# Fitting a nanobody to a DinB-like protein

The surface this nanobody covers on its target, a DinB-like domain-containing protein from Flavobacteriales, is part helix and part loop, with hydrophobic side chains lying among charged ones. All structures and outcomes here are computed predictions, untested by experiment.

Target sequence: MKYLLTLFLFMSTLFISAQDTVVQTSVNGLLSHNLNQISSLANAFTEEQYDWRPAEGVRSVGEVILHTAAANYFLVSKLGFPIPADVDMAGMEKIKGKQQILEALNKSFAYAIEKIGETKSDDFSKEIDLGFNKLTTVATMMVVLEHTGEHKGQLIAYARANGIKPSWSN

Starting nanobody: QVQLQESGGGLVQPGGSLRLSCAASGSFSSNSSVGWYRQVPGKERELVATITDNGVTSFADSARGRFTISRGNAKNTVYLQMNNLKPEDTAVYYCWSLRIFDSPEATWGQGTQVTVSS

The predicted pose of the binder on its target:
Amino acid sequence: MKYLLTLFLFMSTLFISAQDTVVQTSVNGLLSHNLNQISSLANAFTEEQYDWRPAEGVRSVGEVILHTAAANYFLVSKLGFPIPADVDMAGMEKIKGKQQILEALNKSFAYAIEKIGETKSDDFSKEIDLGFNKLTTVATMMVVLEHTGEHKGQLIAYARANGIKPSWSN
Amino acid sequence: QVQLQESGGGLVQPGGSLRLSCAASGSFSSNSSVGWYRQVPGKERELVATITDNGVTSFADSARGRFTISRGNAKNTVYLQMNNLKPEDTAVYYCWSLRIFDSPEATWGQGTQVTVSS
């Protein structure tokens, strides 16, 4: 009796905790997938190709990657998590060098994944004003995913334009 | 697109305080990152503090605990309260705004000089 009740309470707690975090873990799983694919594309471009752009006035390869990184910090800050002290938002898209850009990308995703995991389910219905729309906290988390997917698609197109086949594509 | 103008700089003794103001020509957007950078001659600009429209603040390590950042009620003003100023805080202070989803280019004010010297 005592051990069955203790086991039941333990199992009930685990079930509730798993349900409370399923959105966060699902978003983070897909964010990790997007990072893997964006990183694969980012590594496939040469140092010189990082400055390639499809047209004047359009972001280059490097600028798209850095914009994605900067947007992660901004969106996560709207969730209530400060931008790290060593992140220069104003200078983000002006970072040069393939290795420096890859470091910025990885740091940004690592921070976003961490802070999405720290977002409480009790806060999901709270409204956040993103300027272009007013969304719930949970929808704002989904905008991080959507936005990284948007720029992954942009980088796929840039890769194809430069004769680079994405590693997962046939 | 807003224009930014800083004020409140000047000469102050070590340990003193200054309050910088940034006035925008219109309201800051909710999708804007807004704050303060500073530049010592011959060095790159560096972050001092940022604030979002929902009140989330960020600070450089050199500013943490000594500086505070706030927004004015009318959504067109940002303040930097600088306390316990040190000679290494001597710089030109720039108000800054970026509409992250609208433009790759930040908007900068013209700067206000802060000098901490005896």
């Amino acid at each position: 009796m005592k051990y069955l009740l203790t086991l039941f309470l333990f199992m009930s707690t685990l079930f509730i905790s798993a349900q409370d975090t399923v959105v966060q873990t699902s978003v983070n799983g897909l964010l990790s997938h997007n990072l893997n694919q964006i990183s694969s594309l980012a590594n496939a471009f040469t140092e010189e190709q990082y400055d390639w752009r499809p047209a004047e006035g359009v972001r280059s390869v490097g600028e798209v990657i850095l914009h994605t990184a900067a947007a992660n910090y901004f969106l996560v800050s709207k969730l209530g998590f400060p931008i790290p002290a060593d992140v220069d938002m104003a200078g983000m898209e002006k970072i040069k060098g393939k290795q420096q850009i890859l470091e910025a990308l990885n740091k940004s995703f690592a921070y976003a994944i961490e802070k999405i995991g720290e977002t409480k389910s009790d806060d999901f219905s709270k409204e956040i004003d993103l300027g272009f729309n007013k969304l719930t906290t949970v929808a704002t988390m989904m905008v991080v995913l959507e936005h990284t997917g948007e720029h992954k698609g942009q980088l796929i197109a840039y890769a194809r334009a430069n004769g680079i086949k994405p590693s997962w594509s046939n | 697109q807003v224009q930014l103008q800083e004020s409140g700089g000047g000469l102050v003794q070590p340990g003193g305080s200054l309050r910088l103001s940034c006035a925008a020509s219109g309201s800051f957007s909710s999708n804007s990152s807004v704050g303060w950078y500073r530049q010592v001659p011959g060095k790159e600009r560096e972050l001092v503090a940022t604030i979002t429209d929902n009140g989330v603040t960020s600070f450089a390590d050199s500013a943490r605990g000594r500086f505070t950042i706030s927004r004015g009620n009318a959504k067109n003003t940002v303040y930097l309260q600088m306390n316990n100023l040190k000679p290494e805080d001597t710089a030109v202070y720039y108000c800054w705004s970026l509409r992250i989803f609208d433009s790759p280019e930040a908007t900068w004010g013209q700067g206000t000089q802060v000098t901490v010297s005896s």

Residues are numbered sequentially along each chain, without an antibody numbering scheme. All three of the binder's recognition loops take part: CDR1 sits by target F74 and D129, CDR2 runs from K78 to I83, and CDR3 sets I100 and F101 against the target helix carrying A71 and F74. Framework residues meet the target around A90.

## 1. S30G/L98I/P104A

True or false: S30G/L98I/P104A is predicted to bind less tightly than the starting design. True, so the starting design stays.

Binder S30, in CDR1, hydrogen-bonds to target D129 and, through its backbone, to K78. Glycine removes the hydroxyl and loosens the backbone. In CDR3, L98 only grazes target M89, as P104 does R59 and E93. The variant cannot be placed reliably on the target, so the harmful change is unclear.

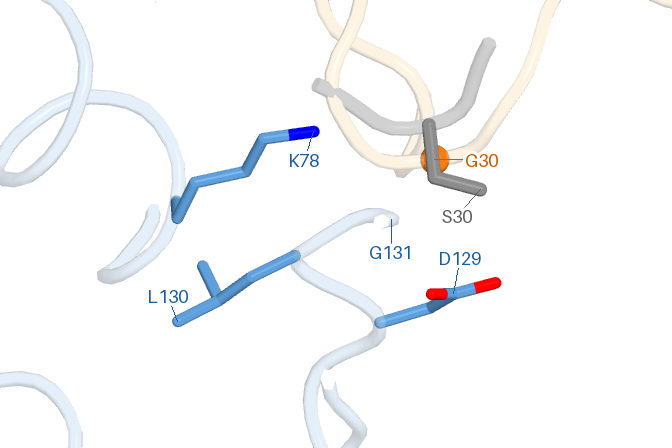
S30G near target K78 and D129, with the old side chain gray, the new one orange and target residues blue. Dashes in these pictures mark polar contacts in a single prediction; some don't hold up in repeat predictions, and the text doesn't count them.

## 2. F59W/F101L/P104L

If we swap in F59W/F101L/P104L, does the binder hold on any differently? Yes, its predicted hold weakens.

Binder F101 nestles among target A71, F74, L75, F132 and H147, a space that leucine may fill less well. F59, in CDR2, only brushes target A85, and P104 is also peripheral. Losing the F101 ring is a plausible cause, but the changes come together and yield no trustworthy structure.

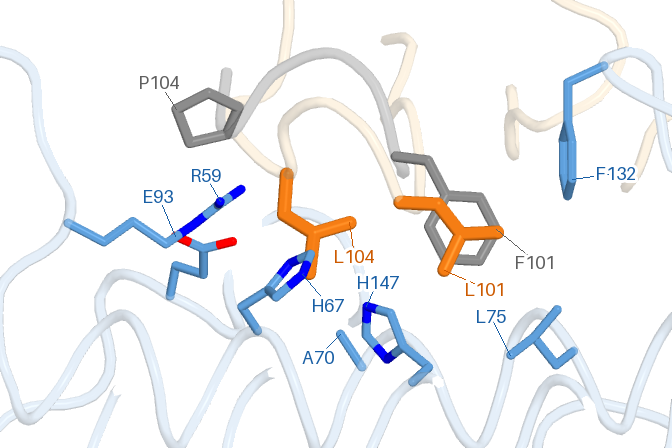
F101L and P104L, with target R59, L75, E93, F132 and H147.

## 3. L98I

Would L98I alone be likely to compromise the binder's hold? Yes, the prediction is that it would.

Binder L98 makes only glancing contact with target M89, which does little to explain the result, and the new contacts are uncertain. Isoleucine branches closer to the backbone than leucine and may disturb the shape of CDR3. This change could also account for the loss in design 1.

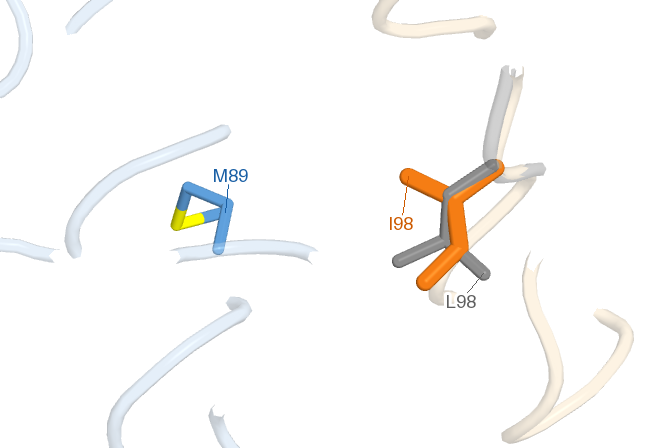
L98I beside target M89.

## 4. N31P/S32A/P104T

For binding, is N31P/S32A/P104T an improvement or a regression from the starting design? A predicted regression.

In CDR1, N31 rests against target F74 and S32 skims it. Proline restricts the backbone and alanine removes a hydroxyl, while P104T frees the backbone in CDR3. Either loop might change shape, but there is no dependable bound structure to show it.

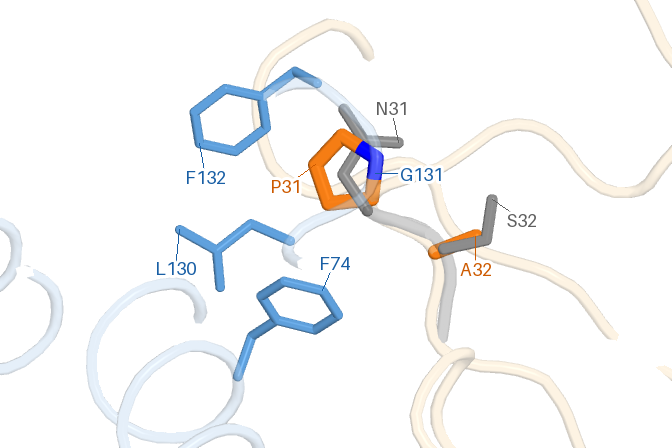
N31P and S32A near target F74, L130, G131 and F132.

## 5. S58F/F101L

Can I order S58F/F101L without worrying about losing binding? No, binding is expected to drop.

Binder S58, in CDR2, lies against target I83 and hydrogen-bonds to its backbone. Phenylalanine is much bulkier and has no hydroxyl. F101L again takes the aromatic ring out of a hydrophobic patch. Either could hurt, and the variant's placement is too uncertain to separate them.

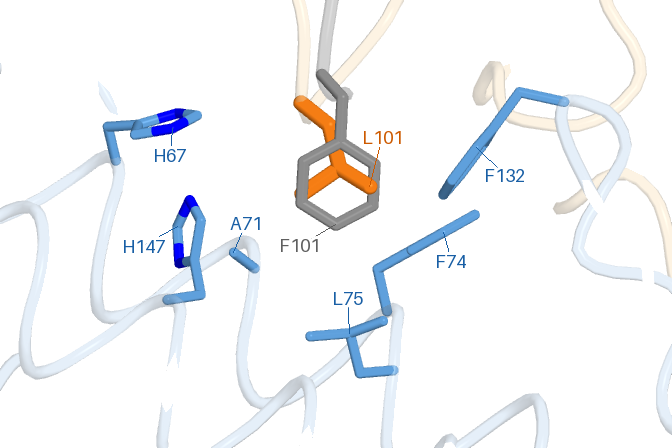
F101L among target A71, F74, L75, F132 and H147.

## 6. S29R/S33D/I100Y

True or false: S29R/S33D/I100Y has weaker predicted binding than the starting design. True, it comes out weaker.

In CDR1, S29 lightly touches target G131, and S33 sits at the edge of F74 and I83. Binder I100 presses on target A70, A71 and F74. Aspartate may be unwelcome beside hydrophobic residues, and tyrosine or arginine may be too large, though no reliable structure tests these ideas.

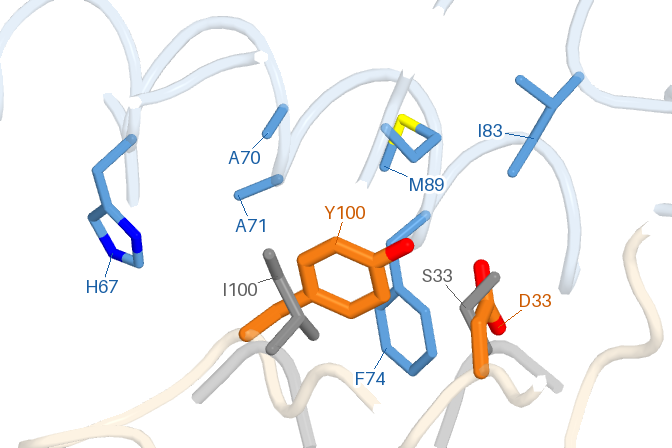
I100Y and S33D, with target A70, A71, F74 and I83.

## 7. S30Y/I100L/F101Y

Does swapping in S30Y/I100L/F101Y alter the binder's grip? Yes, the modelled grip loosens.

All three positions contact the target. S30Y puts a large ring where serine bonds to target D129, I100L reshapes a side chain lying against the helix, and F101Y adds a hydroxyl in mostly nonpolar surroundings. Where the new side chains settle is unresolved.

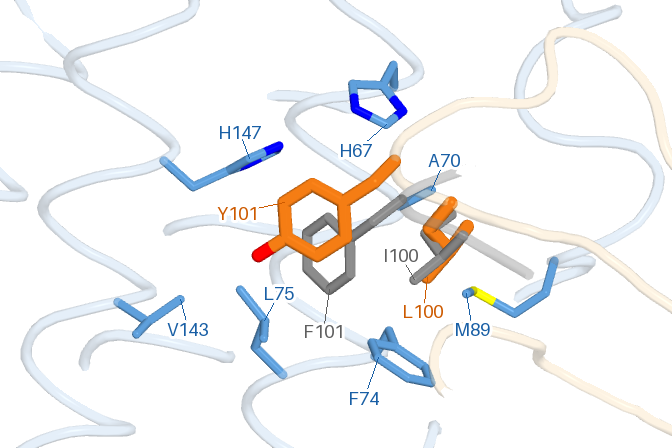
I100L and F101Y, with target A70, F74, L75 and H147.

## 8. F101T

Is F101T likely to compromise the hold on the target? Yes, computed binding falls.

This change isolates binder F101. No convincing complex emerges, but small, polar threonine probably cannot span the patch from target F74 to F132 and H147. The losses in the designs carrying leucine or tyrosine here are also consistent with a preference for phenylalanine.

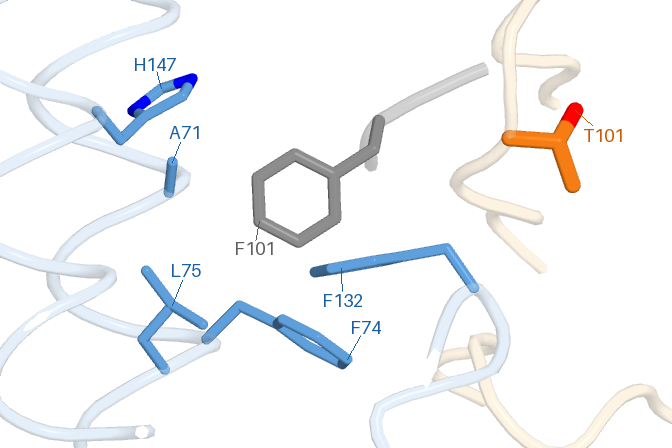
F101T laid onto the earlier design's pose, with target A71, F74, L75, F132 and H147.

## 9. N31L/V56F/P104T

Is N31L/V56F/P104T a step forward or back for binding? A step back in the prediction, leaving the starting design as the best design so far.

Binder V56, in CDR2, sits against target G80 and P82, where phenylalanine could crowd the loop. N31L puts a hydrophobic side chain by target F74, and P104T removes the CDR3 proline. Without a clear binding position, none can be singled out.

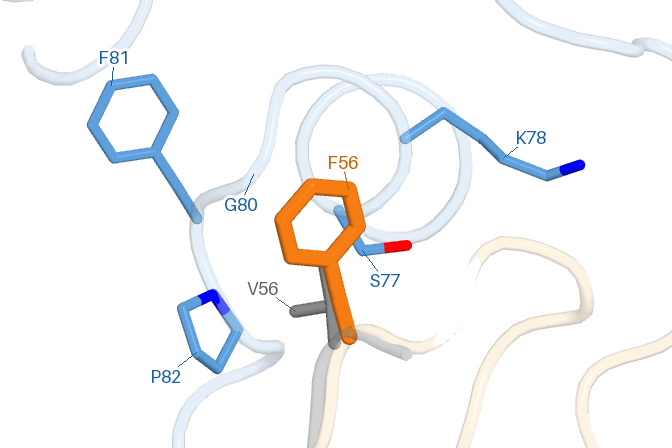
V56F beside target S77, G80 and P82.

## 10. N31G/S33V/I100V

Could I order N31G/S33V/I100V and expect to keep binding? Yes, predicted binding improves greatly, and this becomes the best design so far.

Where serine hardly reached target F74 and I83, binder V33 now packs against both. V100 keeps the contacts with target A71 and F74 and adds a backbone hydrogen bond to H67, while G31 largely lets go of F74.

Elsewhere, binder R45 gains a salt bridge to target D88, N54 settles against K78 and L98 against M89, although binder S30 loses its bonds to K78 and D129. Better hydrophobic packing at position 33 is an appealing explanation, but the credit belongs to the three changes together.

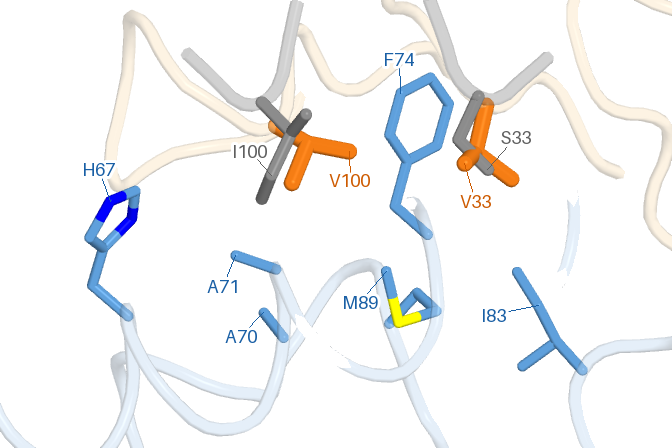
I100V and S33V, with target H67, A71, F74 and I83.

## 11. E105D

True or false: adding E105D weakens predicted binding relative to design 10. False; the two are roughly equal, and design 10 is kept.

Binder E105, in CDR3, leans on target K94 and forms a salt bridge with it. The shorter aspartate gives up the packing but keeps the bridge, suggesting that the extra length matters little.

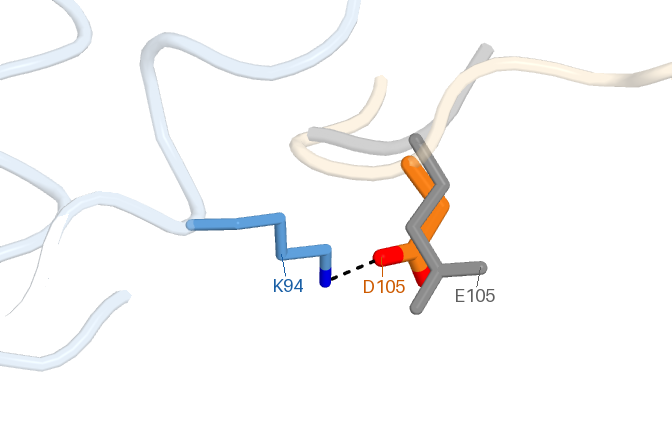
E105D beside target K94.

## 12. D102S/A106S

With D102S/A106S swapped in, does the binder hold on differently? Yes, it is predicted to hold less well than design 10.

In CDR3, D102 grazes target R59 and A106 rests on A90. Neither serine keeps a steady contact. The bridge from binder R45 to target D88 and the bond from V100 to H67 also disappear. These losses may outweigh gains such as binder F101 meeting target F132.

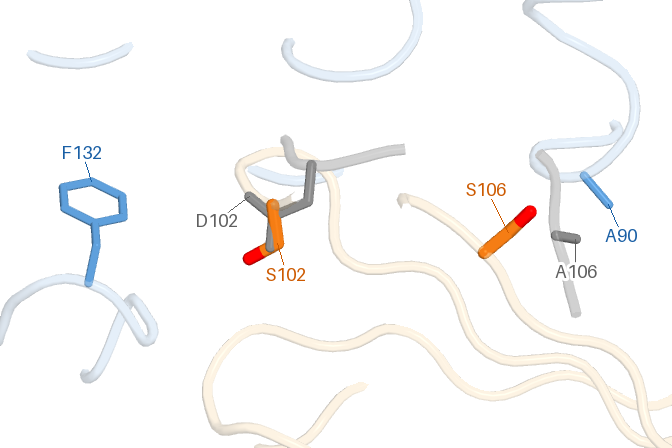
A106S and D102S, with target A90 and F132.

## 13. D53S

Would D53S be likely to compromise the hold? Unlikely; the predicted hold tightens, and the change joins the best design so far.

Binder D53, in CDR2, touches target F74 and forms a salt bridge with K78. Serine trades these for a hydrogen bond to K78. Binder S30 regains its bonds to target K78 and D129, and N54 bonds to the backbone of target S77, although the R45 bridge is lost.

In the starting design, D53 lies near the target's negatively charged D129. A neutral side chain may suit this mixed-charge spot better, even at the price of a salt bridge.

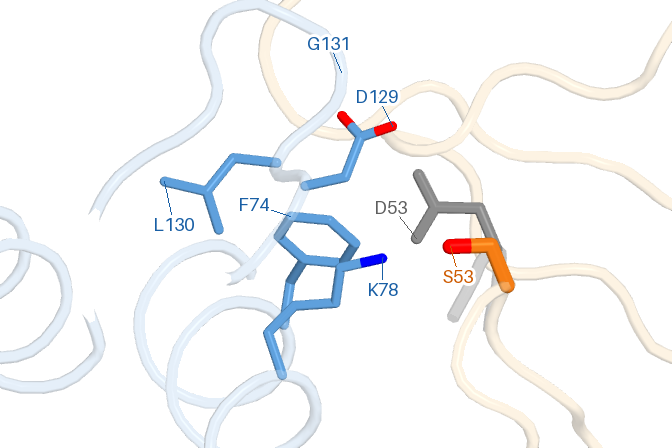
D53S with target F74, K78 and D129.

## 14. S32M/S103I

In binding terms, is S32M/S103I an improvement or a regression from design 13? A computed regression, so neither change is kept.

Binder M32 skims target F74 just as serine did, and I103 loses the faint contact that S103 had with target R59. The contacts hardly explain the result, though both changes add hydrophobic bulk without gaining packing against the target.

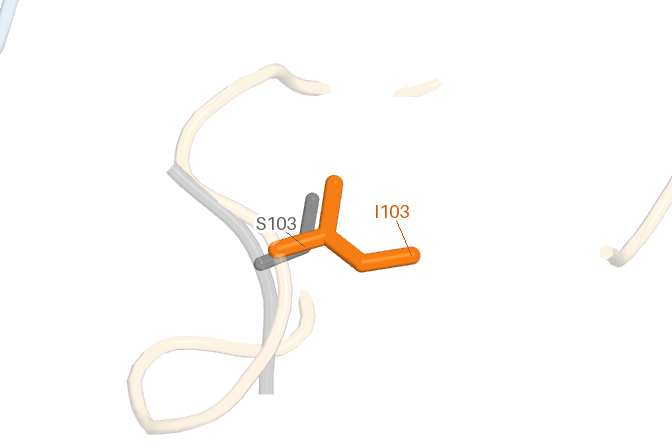
S103I, with no target residue close enough to be drawn.

## 15. L98I/S103Q/P104Y

Can I order L98I/S103Q/P104Y without fear of losing binding? No, predicted binding falls far below that of design 13.

Binder L98 by now sits firmly against target M89, which isoleucine scarcely reaches. Q103 finds no steady partner, and Y104 only brushes target R59 and E93, as proline did. L98I already hurt on its own, and replacing the proline may further unsettle CDR3.

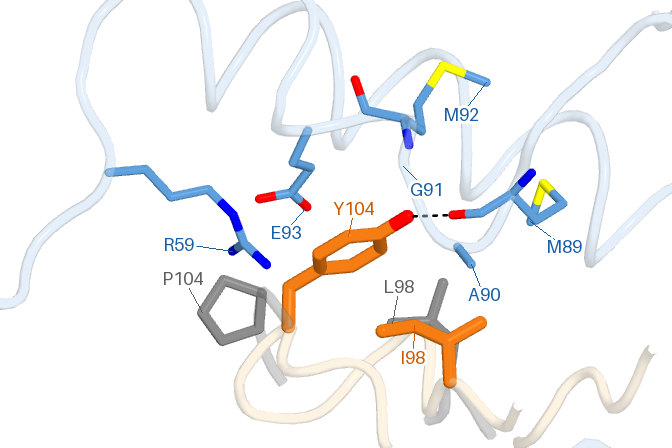
P104Y and L98I, with target R59, M89 and E93.

## 16. V33L/F59Y

If we swap V33L/F59Y into design 13, does the hold change? Yes, the binder is predicted to hold on better, and both changes are kept.

Binder L33 retains target F74 and I83 and extends to M89, while Y59 remains at the fringe of A85. Binder T52 and S58 gain packing on target K78 and I83, and Y37 bonds to the backbone of A90. In exchange, binder L98 and A106 lose their packing, and N54 its bond to target S77. Leucine's longer reach is the likelier cause, though it is not tested alone.

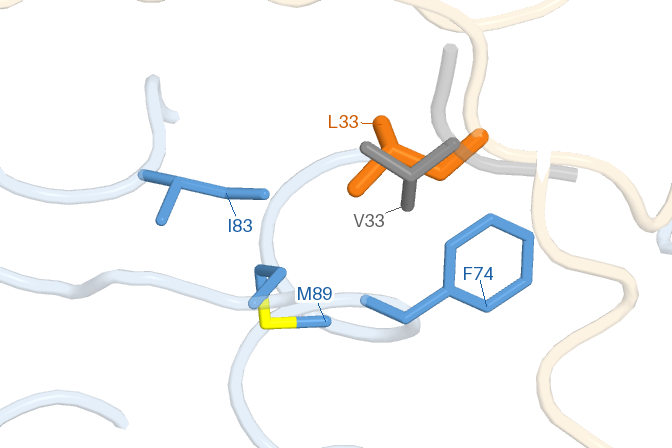
V33L with target F74, I83 and M89.

## What this target wants from a binder

Design 16 is the best overall, with far better predicted binding than the start. It carries N31G/S33L/D53S/F59Y/I100V.

Final sequence: QVQLQESGGGLVQPGGSLRLSCAASGSFSSGSLVGWYRQVPGKERELVATITSNGVTSYADSARGRFTISRGNAKNTVYLQMNNLKPEDTAVYYCWSLRVFDSPEATWGQGTQVTVSS

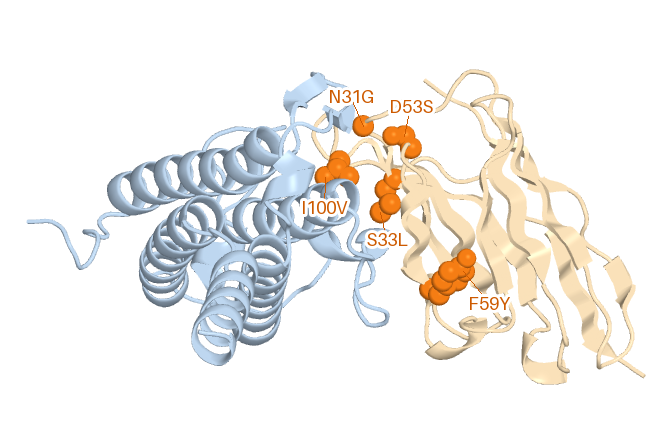
The whole final complex, with the target pale blue, the binder pale orange and side chains that differ from the start as orange spheres.

The predictions favor a hydrophobic center built around target F74. On the binder, that means phenylalanine at 101, a compact aliphatic residue such as valine at 100, and leucine at 33 to reach target I83 and M89. Binder W96, W108 and Y37 supply aromatic contacts around target A90, though none was varied.

Around that center, they favor small, neutral hydrogen-bonding side chains: binder S53 and N54 for target K78, S30 for D129, and S58 for the backbone of I83. Binder V56 provides modest hydrophobic bulk against target G80 and P82, and either acidic residue at binder 105 pairs with target K94.

The clearest changes to avoid are F101T and L98I, each predicted to weaken binding by itself. More tentatively, since they appear only in combinations, the predictions disfavor a negative charge at binder 33, large rings at 30, 56, 58 or 100, and replacing P104.